The starting design was a 63-residue minibinder that laid five strands against the helices, short strand and loops of its target, an NB-ARC domain-containing protein from Deinococcus.

Target sequence: MTDFRSHRIPGHLPLRPHALVGREPLLLTASRLLRDRRVRLLTLRGPGGIGKTRLALEIAYRLSPEFERGAVWVNLAELRDPSEVAPAVAQALGVPSEDSTDLLTRLGPGSLLLVLDNFEHLAPAASDVAALTAGAPNLRVLVTSRTALHVRGEQEFPVGPLPLPAPNEPLLASPAVQLLSRARRRLIRTSA

Starting binder sequence: DELSLKKYEDDDFYEFEYKHGKKVYEIFAFPNRDADGEVKSYYLLYYVDDKWYNMTIKIEDDQ

Predicted starting complex, target first:
Amino acid sequence: MTDFRSHRIPGHLPLRPHALVGREPLLLTASRLLRDRRVRLLTLRGPGGIGKTRLALEIAYRLSPEFERGAVWVNLAELRDPSEVAPAVAQALGVPSEDSTDLLTRLGPGSLLLVLDNFEHLAPAASDVAALTAGAPNLRVLVTSRTALHVRGEQEFPVGPLPLPAPNEPLLASPAVQLLSRARRRLIRTSA
Amino acid sequence: DELSLKKYEDDDFYEFEYKHGKKVYEIFAFPNRDADGEVKSYYLLYYVDDKWYNMTIKIEDDQ
Repeated sequence: MTDFRSHRIPGHLPLRPHALVGREPLLLTASRLLRDRRVRLLTLRGPGGIGKTRLALEIAYRLSPEFERGAVWVNLAELRDPSEVAPAVAQALGVPSEDSTDLLTRLGPGSLLLVLDNFEHLAPAASDVAALTAGAPNLRVLVTSRTALHVRGEQEFPVGPLPLPAPNEPLLASPAVQLLSRARRRLIRTSA
Repeated sequence: DELSLKKYEDDDFYEFEYKHGKKVYEIFAFPNRDADGEVKSYYLLYYVDDKWYNMTIKIEDDQ
């Protein structure tokens, strides 16, 4: 039996350790963003050691069943040259390296989640990533990096302590309380 | 009514949009439930003006 394609979970992901604790809102929000048709490139951004790789792994495991070709993990930590990113992606996808200019063609029409772990030292390759997402509409790319890639289509997502709300954000709190209180009342009435 | 309860693989959170002036907030609201399952507060993750923020709001709703 030859290799199985994307419908098997998880075909190309590292083994994950213990459950992710204390990060559920980040996990669920980032996962929802990657399901959104508007977000093709999501960058988990933050300091080293803050848990970006672990969060990316949980997202990938969670979302892999929703992609026809599953999730593919590319560890960039050992690469030294930005020109190595496209070949590494091609290799992870099982694409022959002789003609890596056909990477977009080899992605095919099936949906795919591509995870690029440890991108920060390969910043000149960011435009290659942007080109890939622009040319492959069924591709979603999840990146871990200390800094943003600064490319079109990038949605940044901070991993770590978020900024405190601005003082005038109480205006949001009152409308949010009103909306969420109505949702709660509807649930109570349905159960009565 | 723009508020919707969205569940993805048994997730328990609301997702909604709030507009105020030219600002558009994309909000994810996660309930904090007590031992009886009653919601006492929401933790909000929200996106506005190209930045992410958080806040906790309390729900004082005894009817």

All structures and binding outcomes here were computed, and none was measured in an experiment.

On one side of the interface, binder F13, F28, F30 and L45 lay along the target helix running from P25 to L33, while binder W52 reached between that helix and target F157 and P158. On the other, binder Y14, F16, A29 and Y42 gathered around target L180. Binder D11, E15 and E38 formed salt bridges with target R62, R32 and R184, respectively.

## Design 1: E60P

With E60P, predicted binding increased greatly relative to the starting design. In this binder loop, glutamate had made no steady target contact, and proline only grazed target S181 and A183. The pose shifted, however, bringing binder L3, L45 and I59 against target A176, F157 and A183, respectively. Proline restricts the backbone, so it may have helped by shaping the loop. The replacement was carried forward.

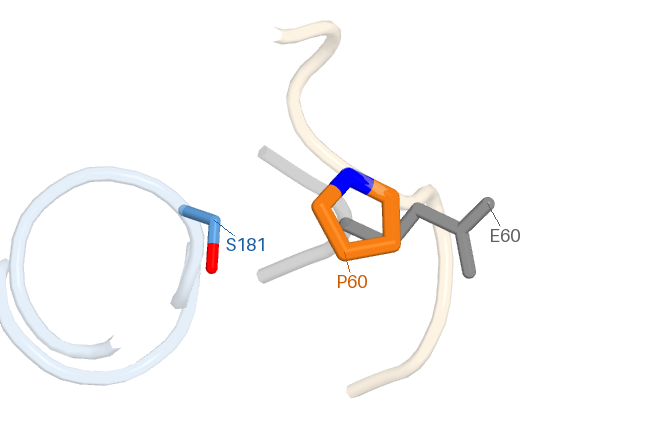
E60P near target S181, with the old side chain in gray, the new one in orange and the target's residues in blue. These views use one predicted model apiece and draw its polar contacts as dashes; the description keeps to bonds found in a majority of the models.

## Design 2: A29L

With A29L in place, the binder was predicted to fall far short of the best design so far. Alanine, on the third strand, had lightly touched target L180, and the leucine variant could not be placed reliably on the target. There was probably too little room for a branched side chain. Alanine stayed.

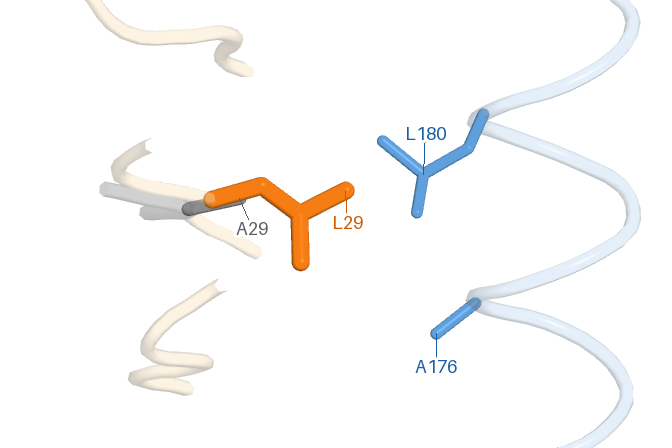
A29L beside target A176 and L180.

## Design 3: N54Q

Introducing N54Q left the predicted affinity about unchanged. Asparagine, on the fifth strand, had rested against target L162. The longer glutamine kept that contact, hydrogen-bonded to the L162 backbone and reached target L164, while its main chain bonded to that of target P163. The extra reach brought no clear benefit, and the replacement was not kept.

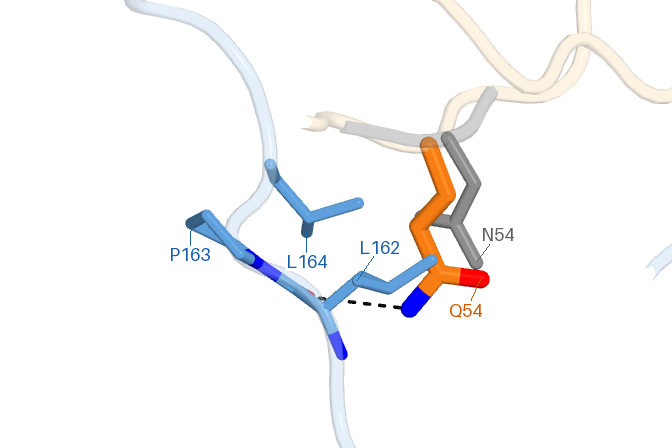
N54Q beside target L162, P163 and L164.

## Design 4: Q63W

For the Q63W variant, the computed strength of binding held about steady. The binder's last residue had only brushed target R184, and tryptophan did no more than skim R184, R185 and R189. A large ring at the chain's end apparently found nowhere to settle. Glutamine was retained.

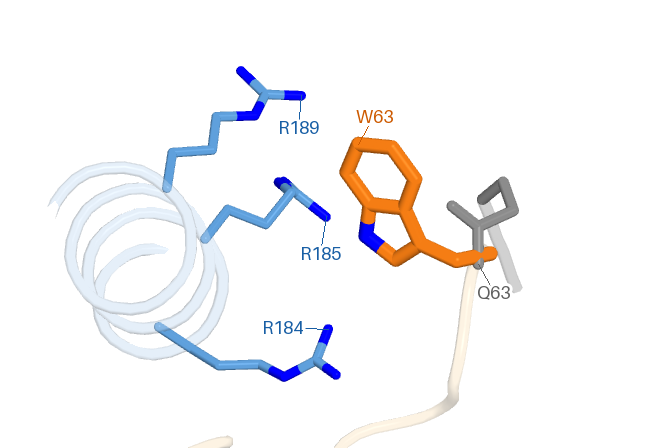
Q63W near target R184, R185 and R189.

## Design 5: L45A

Once L45A was made, binding was expected to drop sharply relative to the best design so far. Leucine, on the fourth strand, had pressed against target T29 and F157, and with alanine no dependable binding arrangement emerged. Shortening the side chain probably left a gap between the target's helix and strand. The replacement was discarded.

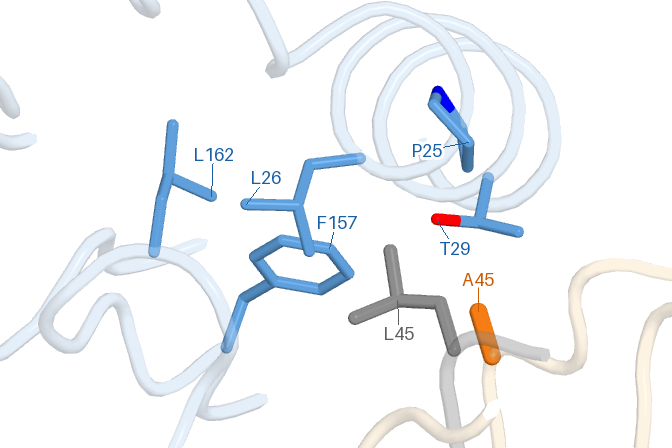
L45A among target P25, L26, T29, F157 and L162.

## Design 6: K7Y, F16L, V39I

With K7Y, F16L and V39I in place, the binder was predicted to outbind the best design so far. Binder position 7 had no steady target contact before or after. Leucine at 16, on the second strand, kept phenylalanine's contacts with target A176 and L180, and isoleucine at loop position 39 just reached target A183. Nearby, binder Y14 gained packing against target L180 and A183, and binder Y18 against target A176. The smaller leucine may have let its neighbors settle closer, but its effect was not isolated. All three were carried forward.

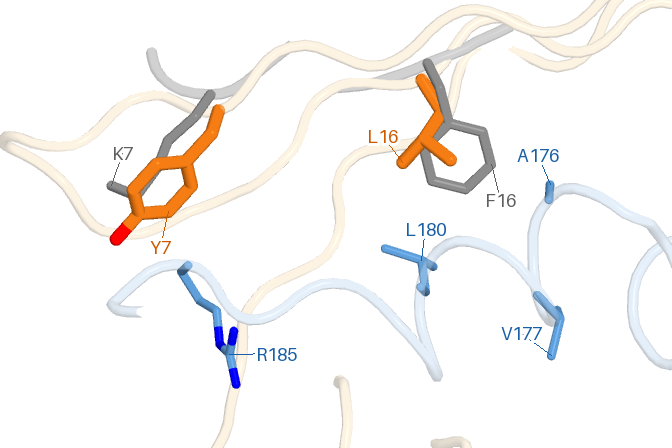
F16L and K7Y with target A176, V177, L180 and R185.

## Design 7: L5M, L45I, Y47K, I59L

Introducing L5M, L45I, Y47K and I59L increased the predicted affinity. Methionine at 5 stayed against target L179. On the fourth strand, isoleucine added target L162 to leucine's contacts with P25 and L26, and lysine hydrogen-bonded to target Q155, which tyrosine had scarcely reached. Leucine at loop position 59 kept target S181 and added R184. Binder N54 also gained hydrogen bonds to the target backbone at L162 and P163. Both closer packing and the new polar contacts could have contributed, and all four replacements were kept.

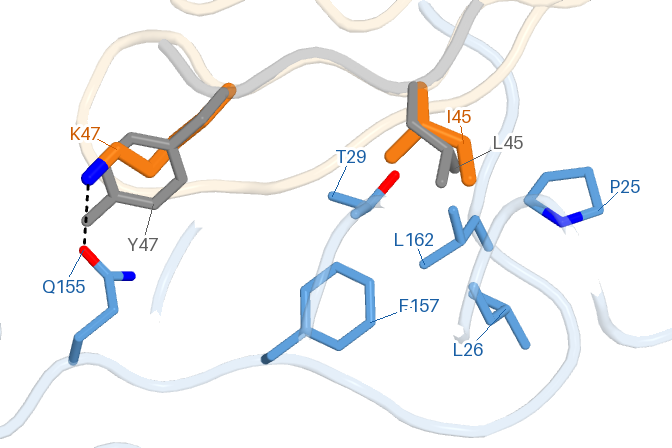
L45I and Y47K with target P25, L26, Q155 and L162.

## Design 8: M5L, F30H, I45N, N54E

For the variant with M5L, F30H, I45N and N54E, modelled binding strength shrank greatly. Leucine at 5 still met target L179, and histidine at 30 still met P25 and L28. Both that histidine and asparagine at 45 hydrogen-bonded to target T29, but position 45 lost its packing against target P25 and L26. Glutamate at 54, lacking an amide donor, gave up the side-chain bonds to the target backbone. The new bonds seemingly could not pay for putting polar groups on a nonpolar surface. None of the four was kept.

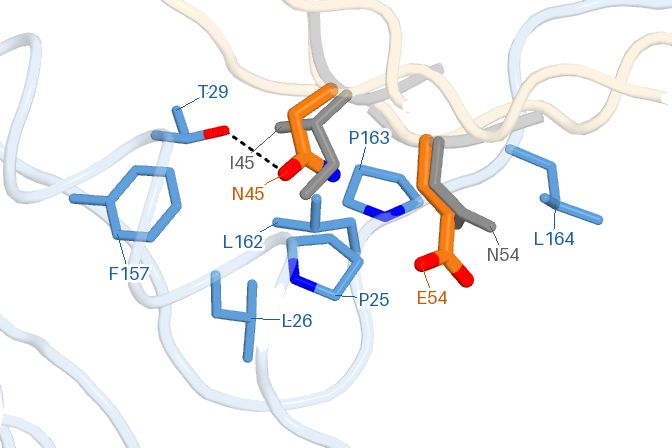
N54E and I45N with target P25, L26, T29, L162 and P163.

## Design 9: L3Y, F28S, R33I, N54Y

Once L3Y, F28S, R33I and N54Y were made, binding was expected to fall far below that of the best design so far. The variant had no reliable placement. Previously, binder L3 had touched target P175, A176 and L179, binder F28 had covered target T29, R32 and L33, and binder N54 had bonded to the target backbone. Binder R33 had merely grazed target L187. Losing the ring at 28 or crowding at 3 or 54 were plausible causes, and the set was dropped.

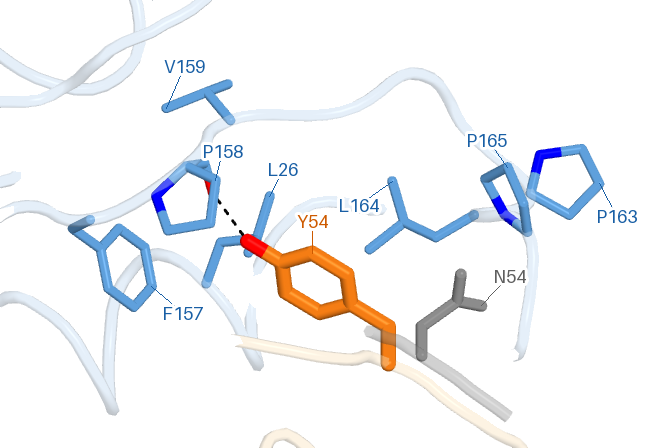
N54Y with target L26, F157, P163, L164 and P165.

## Design 10: D11E, Y43F, N54V

With D11E, Y43F and N54V in place, the binder was predicted to underperform the best design so far. Glutamate at loop position 11 kept the salt bridge to target R62 and added one to R35, while phenylalanine at 43 stayed on target P25. Valine at 54 kept the main-chain bond to target P163 but could form no side-chain hydrogen bonds, and binder I45 lost contact with target L162. A poorer fit along this target loop may have outweighed the added salt bridge. None was adopted.

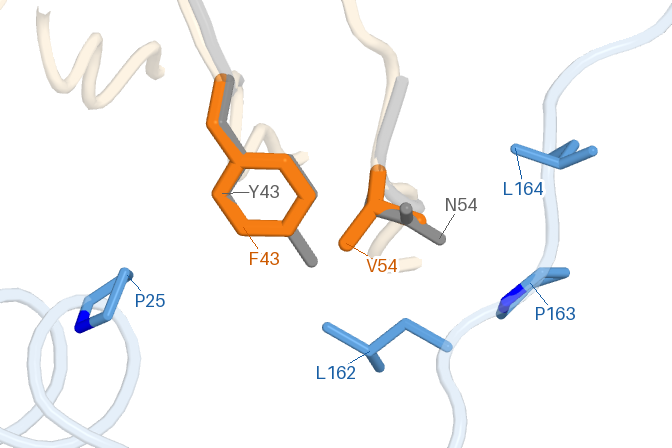
N54V and Y43F with target P25, L162, P163 and L164.

## Design 11: Y25M, K47S, W52N, I57G

Introducing Y25M, K47S, W52N and I57G greatly decreased the predicted affinity, and no trustworthy pose remained. Binder Y25 and K47 had hydrogen-bonded to target E169 and Q155, respectively, and binder I57 had rested on target V177. The tryptophan had spanned target T29, L33, F157 and P158 and bonded to the E156 backbone. Shrinking all four side chains probably removed too much contact surface. The set was discarded.

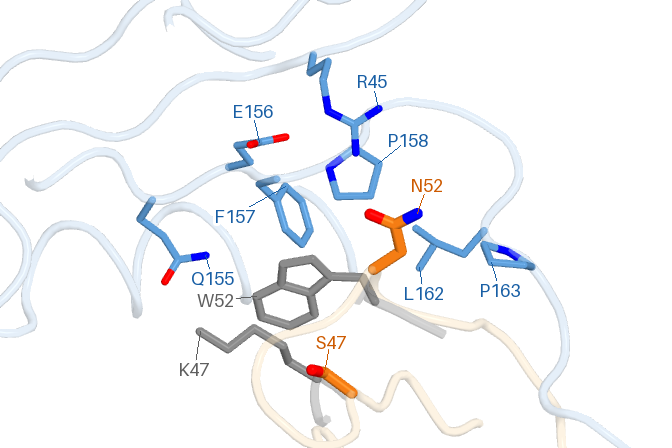
W52N and K47S, laid onto the earlier design's pose, with target Q155, E156, F157 and P158.

## Design 12: Y8Q, Y14W, L44M, W52E

For the variant with Y8Q, Y14W, L44M and W52E, computed binding weakened greatly. Tryptophan at 14 preserved the contacts with target L180 and A183, and methionine at 44 settled against target L171. Glutamine at 8, however, lost tyrosine's hydrogen bond to target R32. Glutamate at 52 kept only target P158, and binder K47 lost its bond to target Q155. Swapping a broad ring for a charge at 52 was a likely cause, though not tested alone. None was kept.

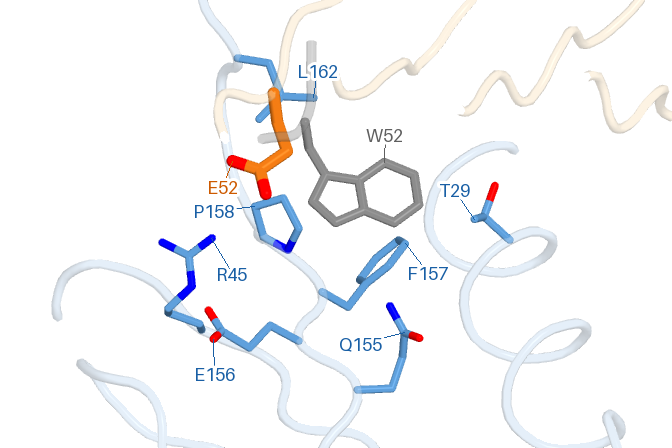
W52E with target T29, Q155, E156, F157 and P158.

## Design 13: S4Y, F28I, M55A, P60E

Once S4Y, F28I, M55A and P60E were made, binding was expected to decrease relative to the best design so far. Binder position 4 still had no steady contact, and position 60 kept a backbone hydrogen bond to target R184. Isoleucine at 28 only skimmed target T29 and R32 and missed L33, while alanine at 55 kept target P165 but lost L171 and L172. Thinner packing, the loss of proline's stiffness, or both could have been responsible. The set was dropped.

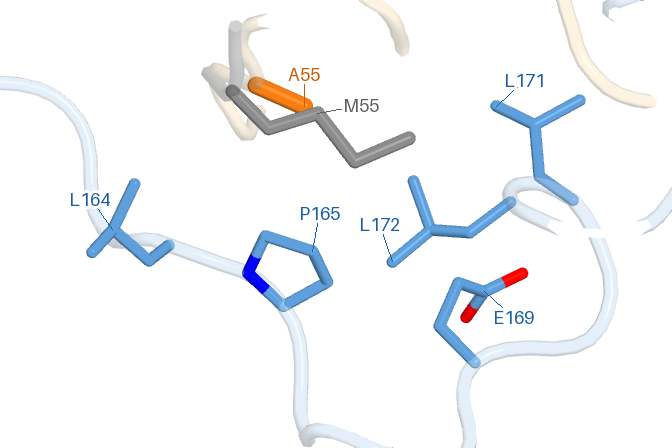
M55A with target P165, L171 and L172.

## Design 14: N54Q

With N54Q in place, now alongside the replacements from designs 6 and 7, the binder was predicted to roughly match the best design so far. Glutamine lost asparagine's side-chain bond to the target P163 backbone, but kept the one to L162 and gained packing against L164. The trade seemed about even, and asparagine stayed.

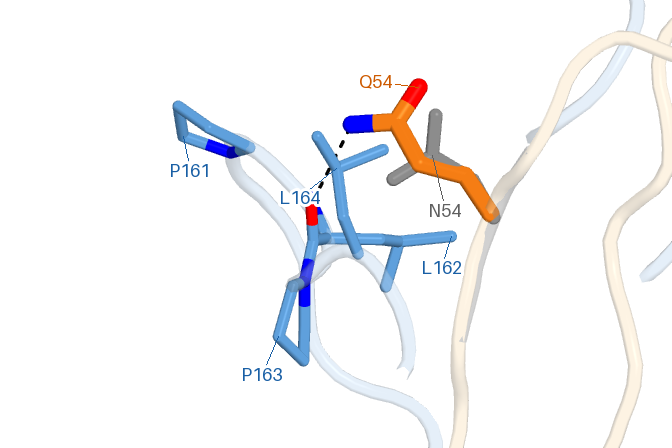
N54Q beside target P161, L162, P163 and L164.

## Design 15: I39S

Introducing I39S lowered the predicted affinity. In this binder loop, isoleucine had lain against target R184 and made a backbone hydrogen bond with it, whereas serine hardly touched it. The larger nonpolar side chain may have leaned on the arginine's hydrocarbon stem and held the loop in place for that bond. Isoleucine was retained.

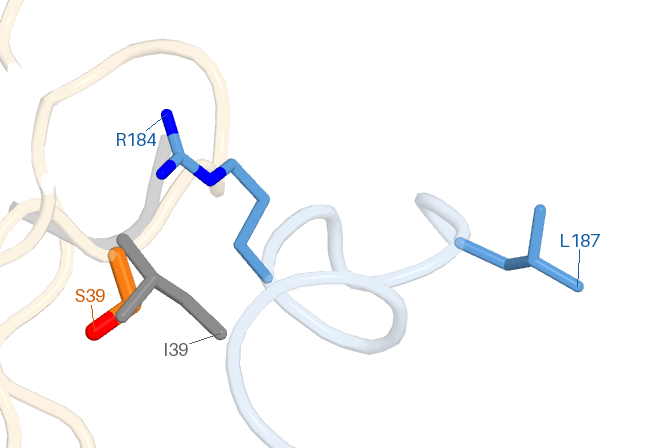
I39S near target R184 and L187.

## Design 16: L16Y, F30V, Y43F, M55Y

For the variant with L16Y, F30V, Y43F and M55Y, modelled binding strength fell steeply, and its position on the target was uncertain. Binder L16 had fitted against target A176 and L180, and binder M55 against target P165, L171 and L172, so tyrosines may have crowded those sites. Valine may also have uncovered target P25 and L28, while Y43F removed only a hydroxyl. These effects could not be separated, and none of the replacements was kept.

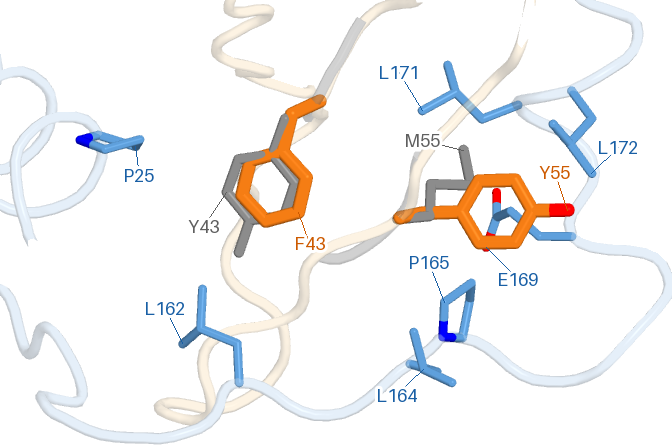
M55Y and Y43F, laid onto the earlier design's pose, with target P25, P165, L171 and L172.

## Design 17: I45F, K47Y, N54Q

Once I45F, K47Y and N54Q were made, binding was expected to decrease greatly relative to the best design so far. Phenylalanine kept isoleucine's contacts and added target T29 and F157, but tyrosine lost the hydrogen bond to target Q155. Glutamine, tolerated alone, again lost the side-chain bond to target P163. Elsewhere, binder E15 and Y46 lost packing against target R32 and E169, respectively. The ring at 45 may have been too bulky, though the contacts did not establish this. The set was discarded.

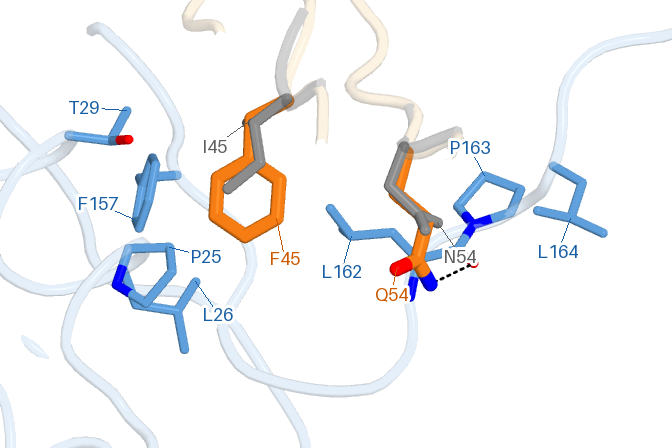
I45F and N54Q with target P25, L26, T29, F157, L162 and P163.

## The final design and what the predictions favored

Design 7 was the best overall, with predicted binding far better than at the start and a confidently modelled interface. It carried L5M, K7Y, F16L, V39I, L45I, Y47K, I59L and E60P.

Final binder sequence: DELSMKYYEDDDFYELEYKHGKKVYEIFAFPNRDADGEIKSYYLIYKVDDKWYNMTIKLPDDQ

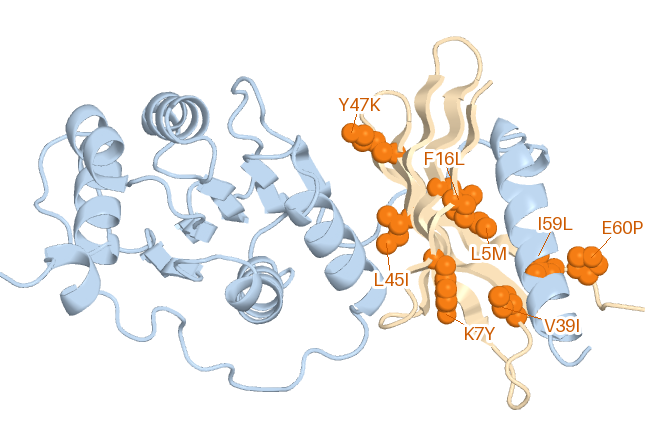
The final complex, with the target in pale blue, the binder in pale orange and side chains that differ from the start as orange spheres.

The predictions favored a largely nonpolar binder face with side chains sized to their sites. Single replacements gave the clearest evidence: a small alanine at 29 against target L180, more bulk than alanine at 45, isoleucine over serine at 39 beside target R184, and proline over glutamate at 60. Asparagine and glutamine served about equally at 54, where either amide could bond to the target backbone.

Grouped replacements gave more tentative support to leucine or isoleucine at binder position 45, aromatic rings at 28 and 30 along the target helix, and tryptophan at 52 between helix and strand. They also pointed to leucine at 16, methionine at 55 and a lysine at 47 able to reach target Q155.

The predictions argued against enlarging binder position 29, trimming the main packing residues, or putting polar groups at 45 and 52. An added salt bridge or hydrogen bond did not rescue designs that had lost contacts elsewhere.